# Mutating an antibody Fv against a bacterial DUF1844 protein

The target was a bacterial DUF1844 domain-containing protein: MSDKQPQMDLFQGLIVSLAAGVMQHLGKTLNPVTNKVEKNLPAAQATIDMLDMLAEKTKGNLSASEEKLLKGVLAELKLNYVETLNEKGASDDEPEAPKADASTESAD

The starting Fv, with heavy (HC) and light (LC) chains each numbered sequentially: VH: QVQLQQSGPRLVRPSQTLSLTCAISGDSIDRFFKAWSWIRQSPSRGLEWLGRTYGFYTGGNDYAVSVKSRITVNPDTSRNQFTLQLNSVTPEDTALYYCARGLGKSVLKGLAYWGQGTLVTVSS VL: QSALTQPASVSGSPGQSITISCTGTSSDVVFSEFVSWYQQHPDKAPKVLLYDVSKRPSGVSSRFSGSKSGNTASLTISGLQAEDQADYHCSSIAAGNIRVFGGGTKLTVL

Co-folded model of the target and the binder:
Amino acid sequence: MSDKQPQMDLFQGLIVSLAAGVMQHLGKTLNPVTNKVEKNLPAAQATIDMLDMLAEKTKGNLSASEEKLLKGVLAELKLNYVETLNEKGASDDEPEAPKADASTESAD
Amino acid sequence: QVQLQQSGPRLVRPSQTLSLTCAISGDSIDRFFKAWSWIRQSPSRGLEWLGRTYGFYTGGNDYAVSVKSRITVNPDTSRNQFTLQLNSVTPEDTALYYCARGLGKSVLKGLAYWGQGTLVTVSS
Amino acid sequence: QSALTQPASVSGSPGQSITISCTGTSSDVVFSEFVSWYQQHPDKAPKVLLYDVSKRPSGVSSRFSGSKSGNTASLTISGLQAEDQADYHCSSIAAGNIRVFGGGTKLTVL
């Protein structure tokens, strides 16, 4: 029998849907309807505020896994919001060449 | 130091399921909003992106149209890895398969870290 | 049929500059502002050279530069060296957040 978790699935679905909307408003994905990058920082902020409101309204009423999801998503969305404001998007995830051999290249 | 280490069989018979694993070190599969992809390469088709997953939610996967009906990409947070499952393979699925992690938290940028590649041959 | 068109091959002599083009075949499929470029030596995985058209990851030589005009992106390699002999791939995003690759360009250093 499949382990049906309707409230966890629905809660996760809601949080993920709102988070996907924020990431699209931050220009991290294409708008799925228009297939264009459509940044909208005010809408991103409004959706983050909505998630903050959900965190407050659900206080004391989430499972441990639900609380971890909501807190983690909120923290990461706020970080991405700040990074988008800075336009440089600094991240430890930027790729580096396996060999950063600038001295060899400059000797040419 | 993100490193991706691939494993899986090198020979698969037609109509069977191709399964490959990509183990991650130096990063976590469930880091929010990181995308993890599979790509394959063949002489006739070049590089072909197959699909991606996000480790913290499996409902967000995107797949290339050409394989969408046959592909599943699954994260495994307990083992810090993700898998490719490609059903009903034919000899046209013979290719060098790569896993890769996206650059940053935008799917619009590039593929930064690549596994070593696994050559899979589909033949009788 | 690749949604991104690259020349099949390009050649140049040491010290020269060469340019490899990457052209979208449909405006709905390719978003030129998100082109990334990859270098691939034989028997090696691709290595990202450029993203967002012209941005260079840390450790990539400044001899590699990128530009765009309309639906065409270009990779330029200045001061061509023997080790630049490799395959070069462009990539971008198409509708549905689907990643696509060009057919690849074999660069021969004469």

All structures and binding outcomes here were predicted, with no laboratory measurements behind them.

1. HC G60W, in CDR-H2, was predicted to improve binding. The glycine had made no steady contact, whereas tryptophan lay against the target's helical V16, A19 and A20. Such small nonpolar side chains leave room for a broad ring, and covering them probably outweighed the salt bridges from HC R31 to target D92 and D93, lost as the pose shifted. This mutant became the best design so far.

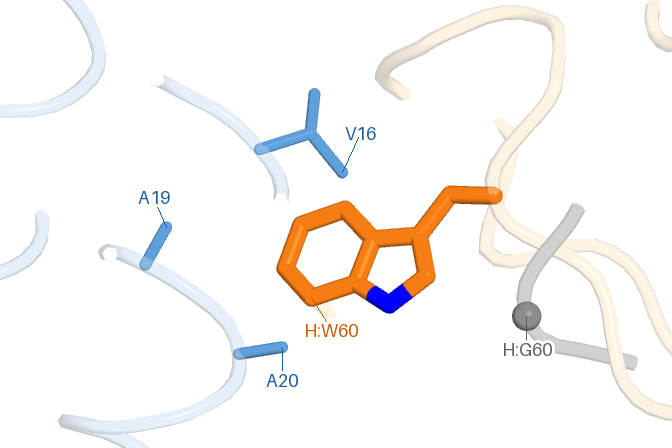
HC G60W beside target V16, A19 and A20, with the old side chain gray, the new one orange and target residues blue. In every panel, a dashed line is a polar contact in that particular model; some don't hold up in repeat predictions, and the text doesn't count them.

2. With HC S106M and L108D in CDR-H3, plus framework LC Y51L, predicted affinity fell sharply. HC S106 had hydrogen-bonded to the backbone of target K28; methionine instead met target A20 and M23. HC L108 had rested on target K28, T29 and L30, which aspartate no longer held. LC L51 settled against target P95. A loosened grip on the target's K28–L30 loop was a likely cause, though no mutation was isolated.

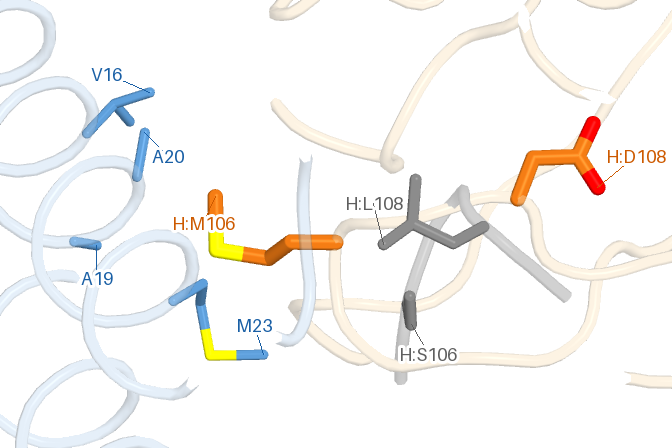
HC S106M and L108D with target V16, A19, A20 and M23, the old binder overlaid on the new pose.

3. HC T58S, in CDR-H2, was predicted to be tolerated, without a gain. Threonine had only grazed target P6 and serine made no lasting contact, so the missing methyl group apparently mattered little. Threonine stayed.

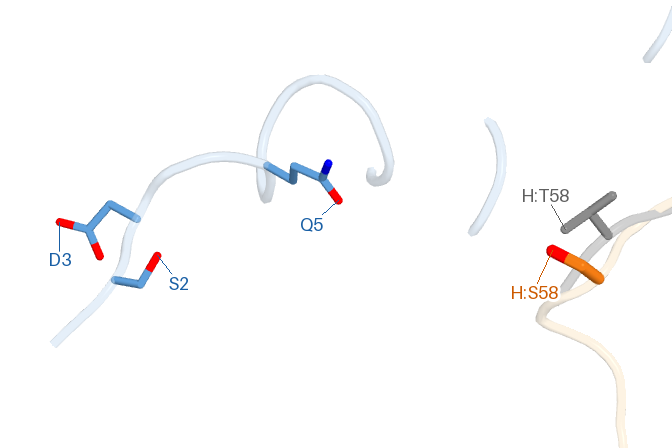
HC T58S with target S2, D3 and Q5.

4. The CDR-H1 mutant HC F32Y ranked about level with the best design so far and was not kept. Phenylalanine had nestled against target M23, E76 and L77, while tyrosine only brushed E76. The contacts did not explain why that loss cost so little.

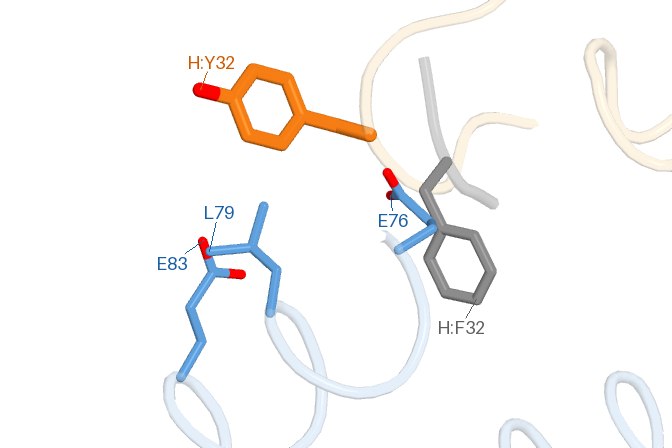
HC F32Y with target E76, L79 and E83, the old binder overlaid on the new pose.

5. Combining HC S106W with LC F34V (CDR-L1) and LC D52K (CDR-L2) was predicted to be very damaging. Tryptophan reached target M23, K28 and T29 but lacked serine's hydrogen bond to the K28 backbone. Valine kept little of LC F34's contact with target V37, and lysine gained a salt bridge to target D92. As in mutant 2, extra bulk at HC 106 may have been a poor substitute for a well-placed hydroxyl.

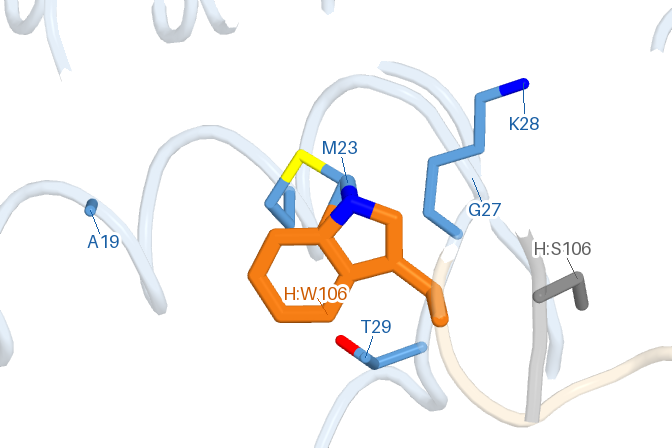
HC S106W with target A19, M23, G27, K28 and T29.

6. Predicted binding was weaker with HC R101Q, G104R and L108D, all in CDR-H3. HC 101 had no stable contact either way, and the new arginine leaned on target D93. Aspartate again gave up leucine's hold on target K28, T29 and L30, suggesting that a short, charged group suited this surface poorly.

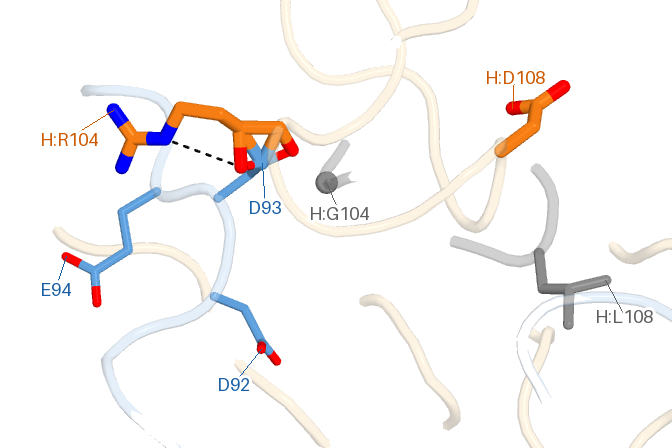
HC L108D and G104R with target D92, D93 and E94, the old binder overlaid on the new pose.

7. LC F31M (CDR-L1), Y51Q (framework) and N97F (CDR-L3) together ranked far worse. LC F31 had touched target L30 and N35, while LC Y51 had skimmed target D92, E94 and P95. LC N97 had hydrogen-bonded to the backbone of target L30, which a phenylalanine side chain cannot do. The mutant could not be placed reliably on the target, so its contacts remained unknown.

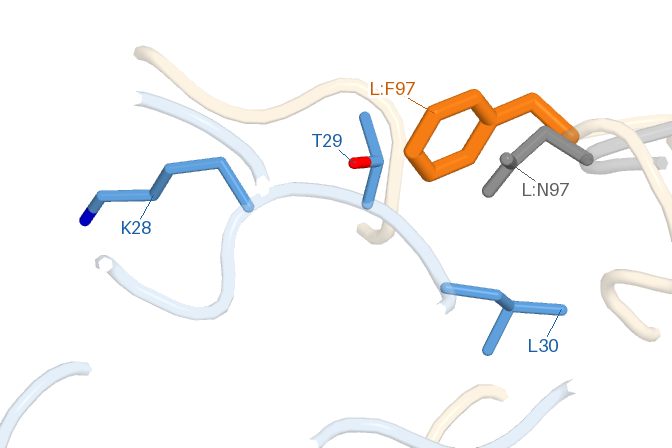
LC N97F with target K28, T29 and L30, the mutant overlaid on the earlier design's pose.

8. HC G104Y left predicted affinity essentially unchanged. Where glycine had no regular partner, tyrosine lay along target D93, E94 and P95, but HC Y113 lost target A97 and P98. One set of contacts may simply have replaced another on this acidic, proline-containing stretch. The mutation was not carried forward.

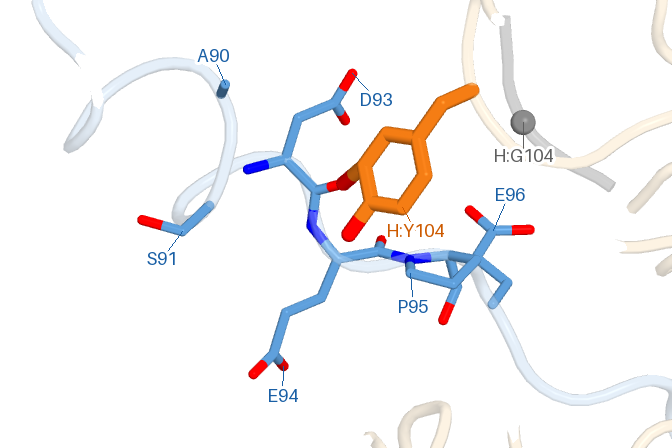
HC G104Y with target A90, S91, D93, E94, P95 and E96.

9. HC T58S, joined by HC V107D and K109H in CDR-H3, was predicted to impair binding. Valine had formed a backbone-to-backbone hydrogen bond with target K28 and sat against target T29; aspartate did neither. Since T58S alone had been neutral and HC 109 had no steady contact in either form, V107D was the likeliest cause.

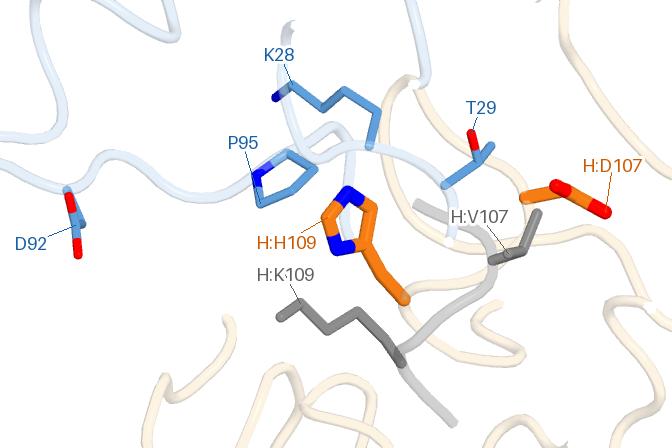
HC K109H and V107D with target K28, T29, D92 and P95.

10. The ranking hardly moved with HC T58Y, HC A112H (CDR-H3) and LC F34T, and none was kept. Tyrosine only brushed target D9, and histidine lost a faint contact with target A97. Threonine largely let go of target V37, but HC L108 picked it up, perhaps compensating.

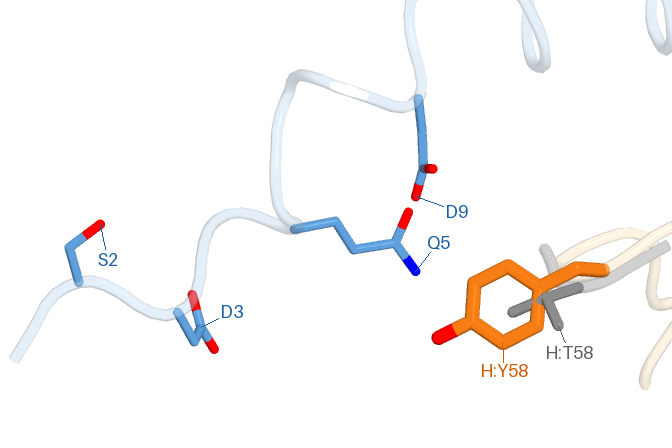
HC T58Y with target S2, D3, Q5 and D9.

11. Predicted affinity fell with HC G59I (CDR-H2), HC G104A and LC N97D. Isoleucine found no steady partner, and alanine touched target D92. Aspartate retained the hydrogen bond to the target L30 backbone but lost target T29. In the shifted pose, HC F32, F33 and W60 also lost target M23, T29 and A20, respectively. These scattered losses may have added up.

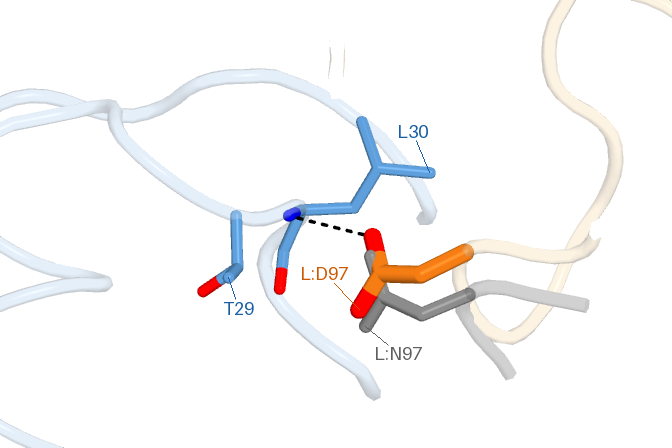
LC N97D with target T29 and L30.

12. HC Y113I (CDR-H3), LC K55Y (CDR-L2) and LC A95H (CDR-L3) were together predicted to be neutral and were not adopted. Isoleucine gave up tyrosine's contacts with target A97 and P98, LC 55 lost a glancing touch on target D92, and histidine met target N35 as alanine had. Contacts this near the target's C-terminus appeared dispensable.

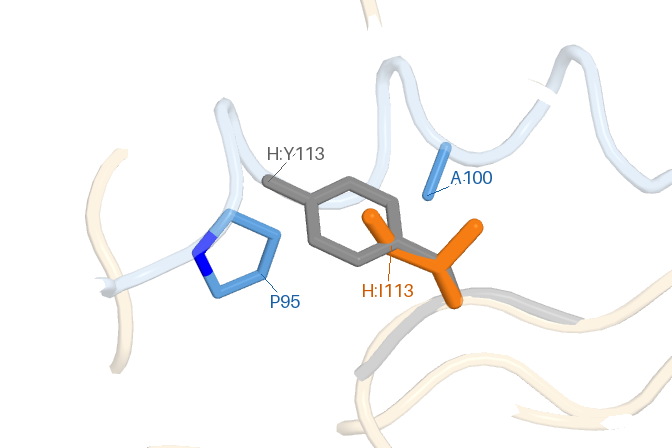
HC Y113I with target P95 and A100, the old binder overlaid on the new pose.

13. Predicted binding was stronger with HC Y57V (CDR-H2), HC K105N (CDR-H3) and LC A95S. Valine retained tyrosine's contact with target V16 but not Q12. Asparagine exchanged lysine's salt bridge with target E83 for hydrogen bonds to target K28 and N80, and serine turned simple contact with target N35 into a hydrogen bond. Short polar groups may have fitted these spots better, although their separate effects were unresolved. All three entered the best design so far.

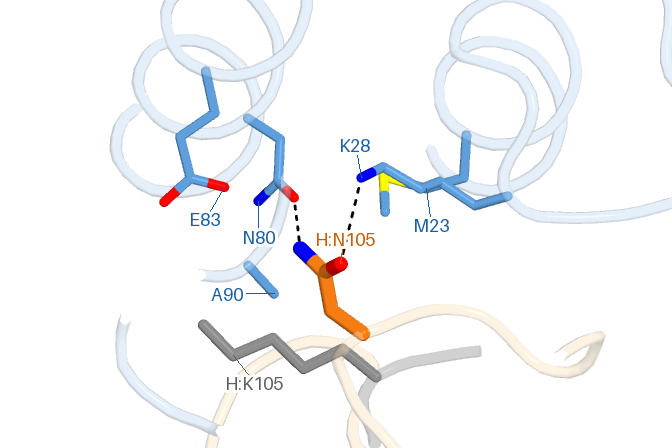
HC K105N with target M23, K28, N80, E83 and A90.

14. Adding HC K34I (CDR-H1) with LC S32L and F34Y (CDR-L1) was predicted to be advantageous. Isoleucine dropped lysine's salt bridge to target D93, LC 32 still had no steady contact, and tyrosine stayed on target V37. These local changes did not explain the gain. The pose also moved: HC F32 left target M23 and L77 for G72 and V73, while HC F33 traded target T29 for A19. All three mutations were carried forward.

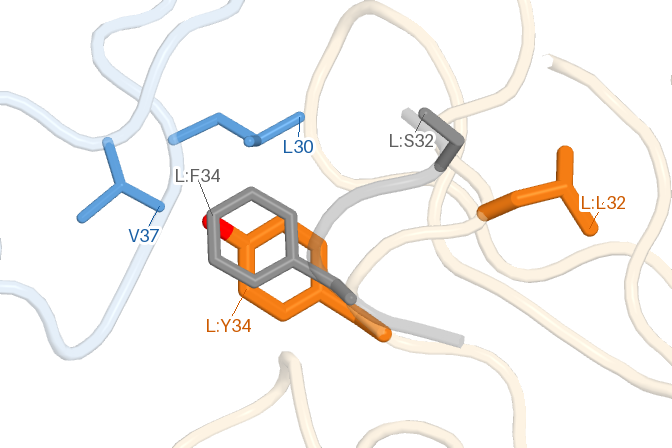
LC F34Y and S32L with target L30 and V37.

15. On this new background, HC T58S ranked about the same and was left out. Threonine had by now formed a backbone hydrogen bond with target Q12, whereas serine only grazed target P6, M8 and Q12. Neighbouring HC V57 switched from target L69 to M8, so the loop seemed able to settle in comparable ways.

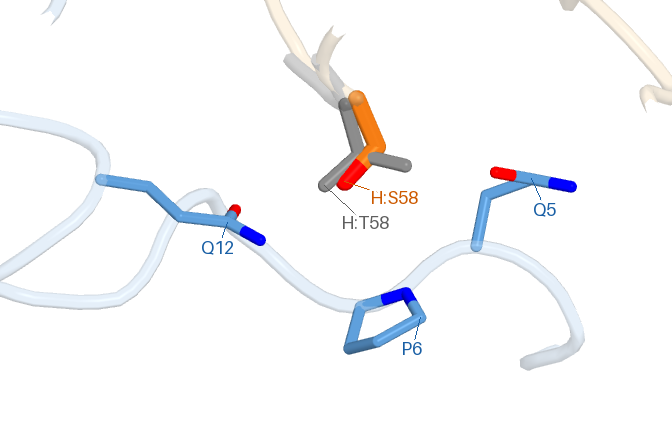
HC T58S with target Q5, P6 and Q12.

The best design overall was mutant 14: VH: QVQLQQSGPRLVRPSQTLSLTCAISGDSIDRFFIAWSWIRQSPSRGLEWLGRTYGFVTGWNDYAVSVKSRITVNPDTSRNQFTLQLNSVTPEDTALYYCARGLGNSVLKGLAYWGQGTLVTVSS VL: QSALTQPASVSGSPGQSITISCTGTSSDVVFLEYVSWYQQHPDKAPKVLLYDVSKRPSGVSSRFSGSKSGNTASLTISGLQAEDQADYHCSSIASGNIRVFGGGTKLTVL

It carried HC K34I, Y57V, G60W and K105N, plus LC S32L, F34Y and A95S. It ranked far better than the start, and its interface was modelled with confidence.

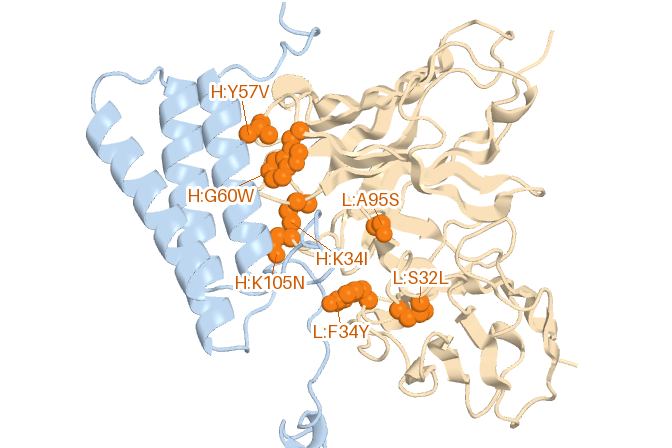
The final complex, with the target pale blue, the binder pale orange and side chains that differ from the start as orange spheres.

The predictions favored a binder that held two target surfaces. On the helices, they favored nonpolar cover: HC W60, the only individually isolated gain, on target V16 and A20; HC F33 on target A19, M23 and L77; and HC F32, F56 and V57 around target L69 and V73. Polar links accompanied this patch, from HC D30 to target K68 and from HC N105 to target K28 and N80.

On the target's K28–V37 loop region, they favored hydrogen bonds to the backbone, supplied by small polar HC S106 and LC N97 and by the main chain of HC V107. Around these sat nonpolar HC L108, LC F31 and LC I93 on target L30, and LC Y34 on target V37. They disfavored combinations that put bulky residues at HC 106 or aspartate at HC 107 or 108, or that replaced LC N97, and showed no benefit from adding contacts to the target's acidic tail.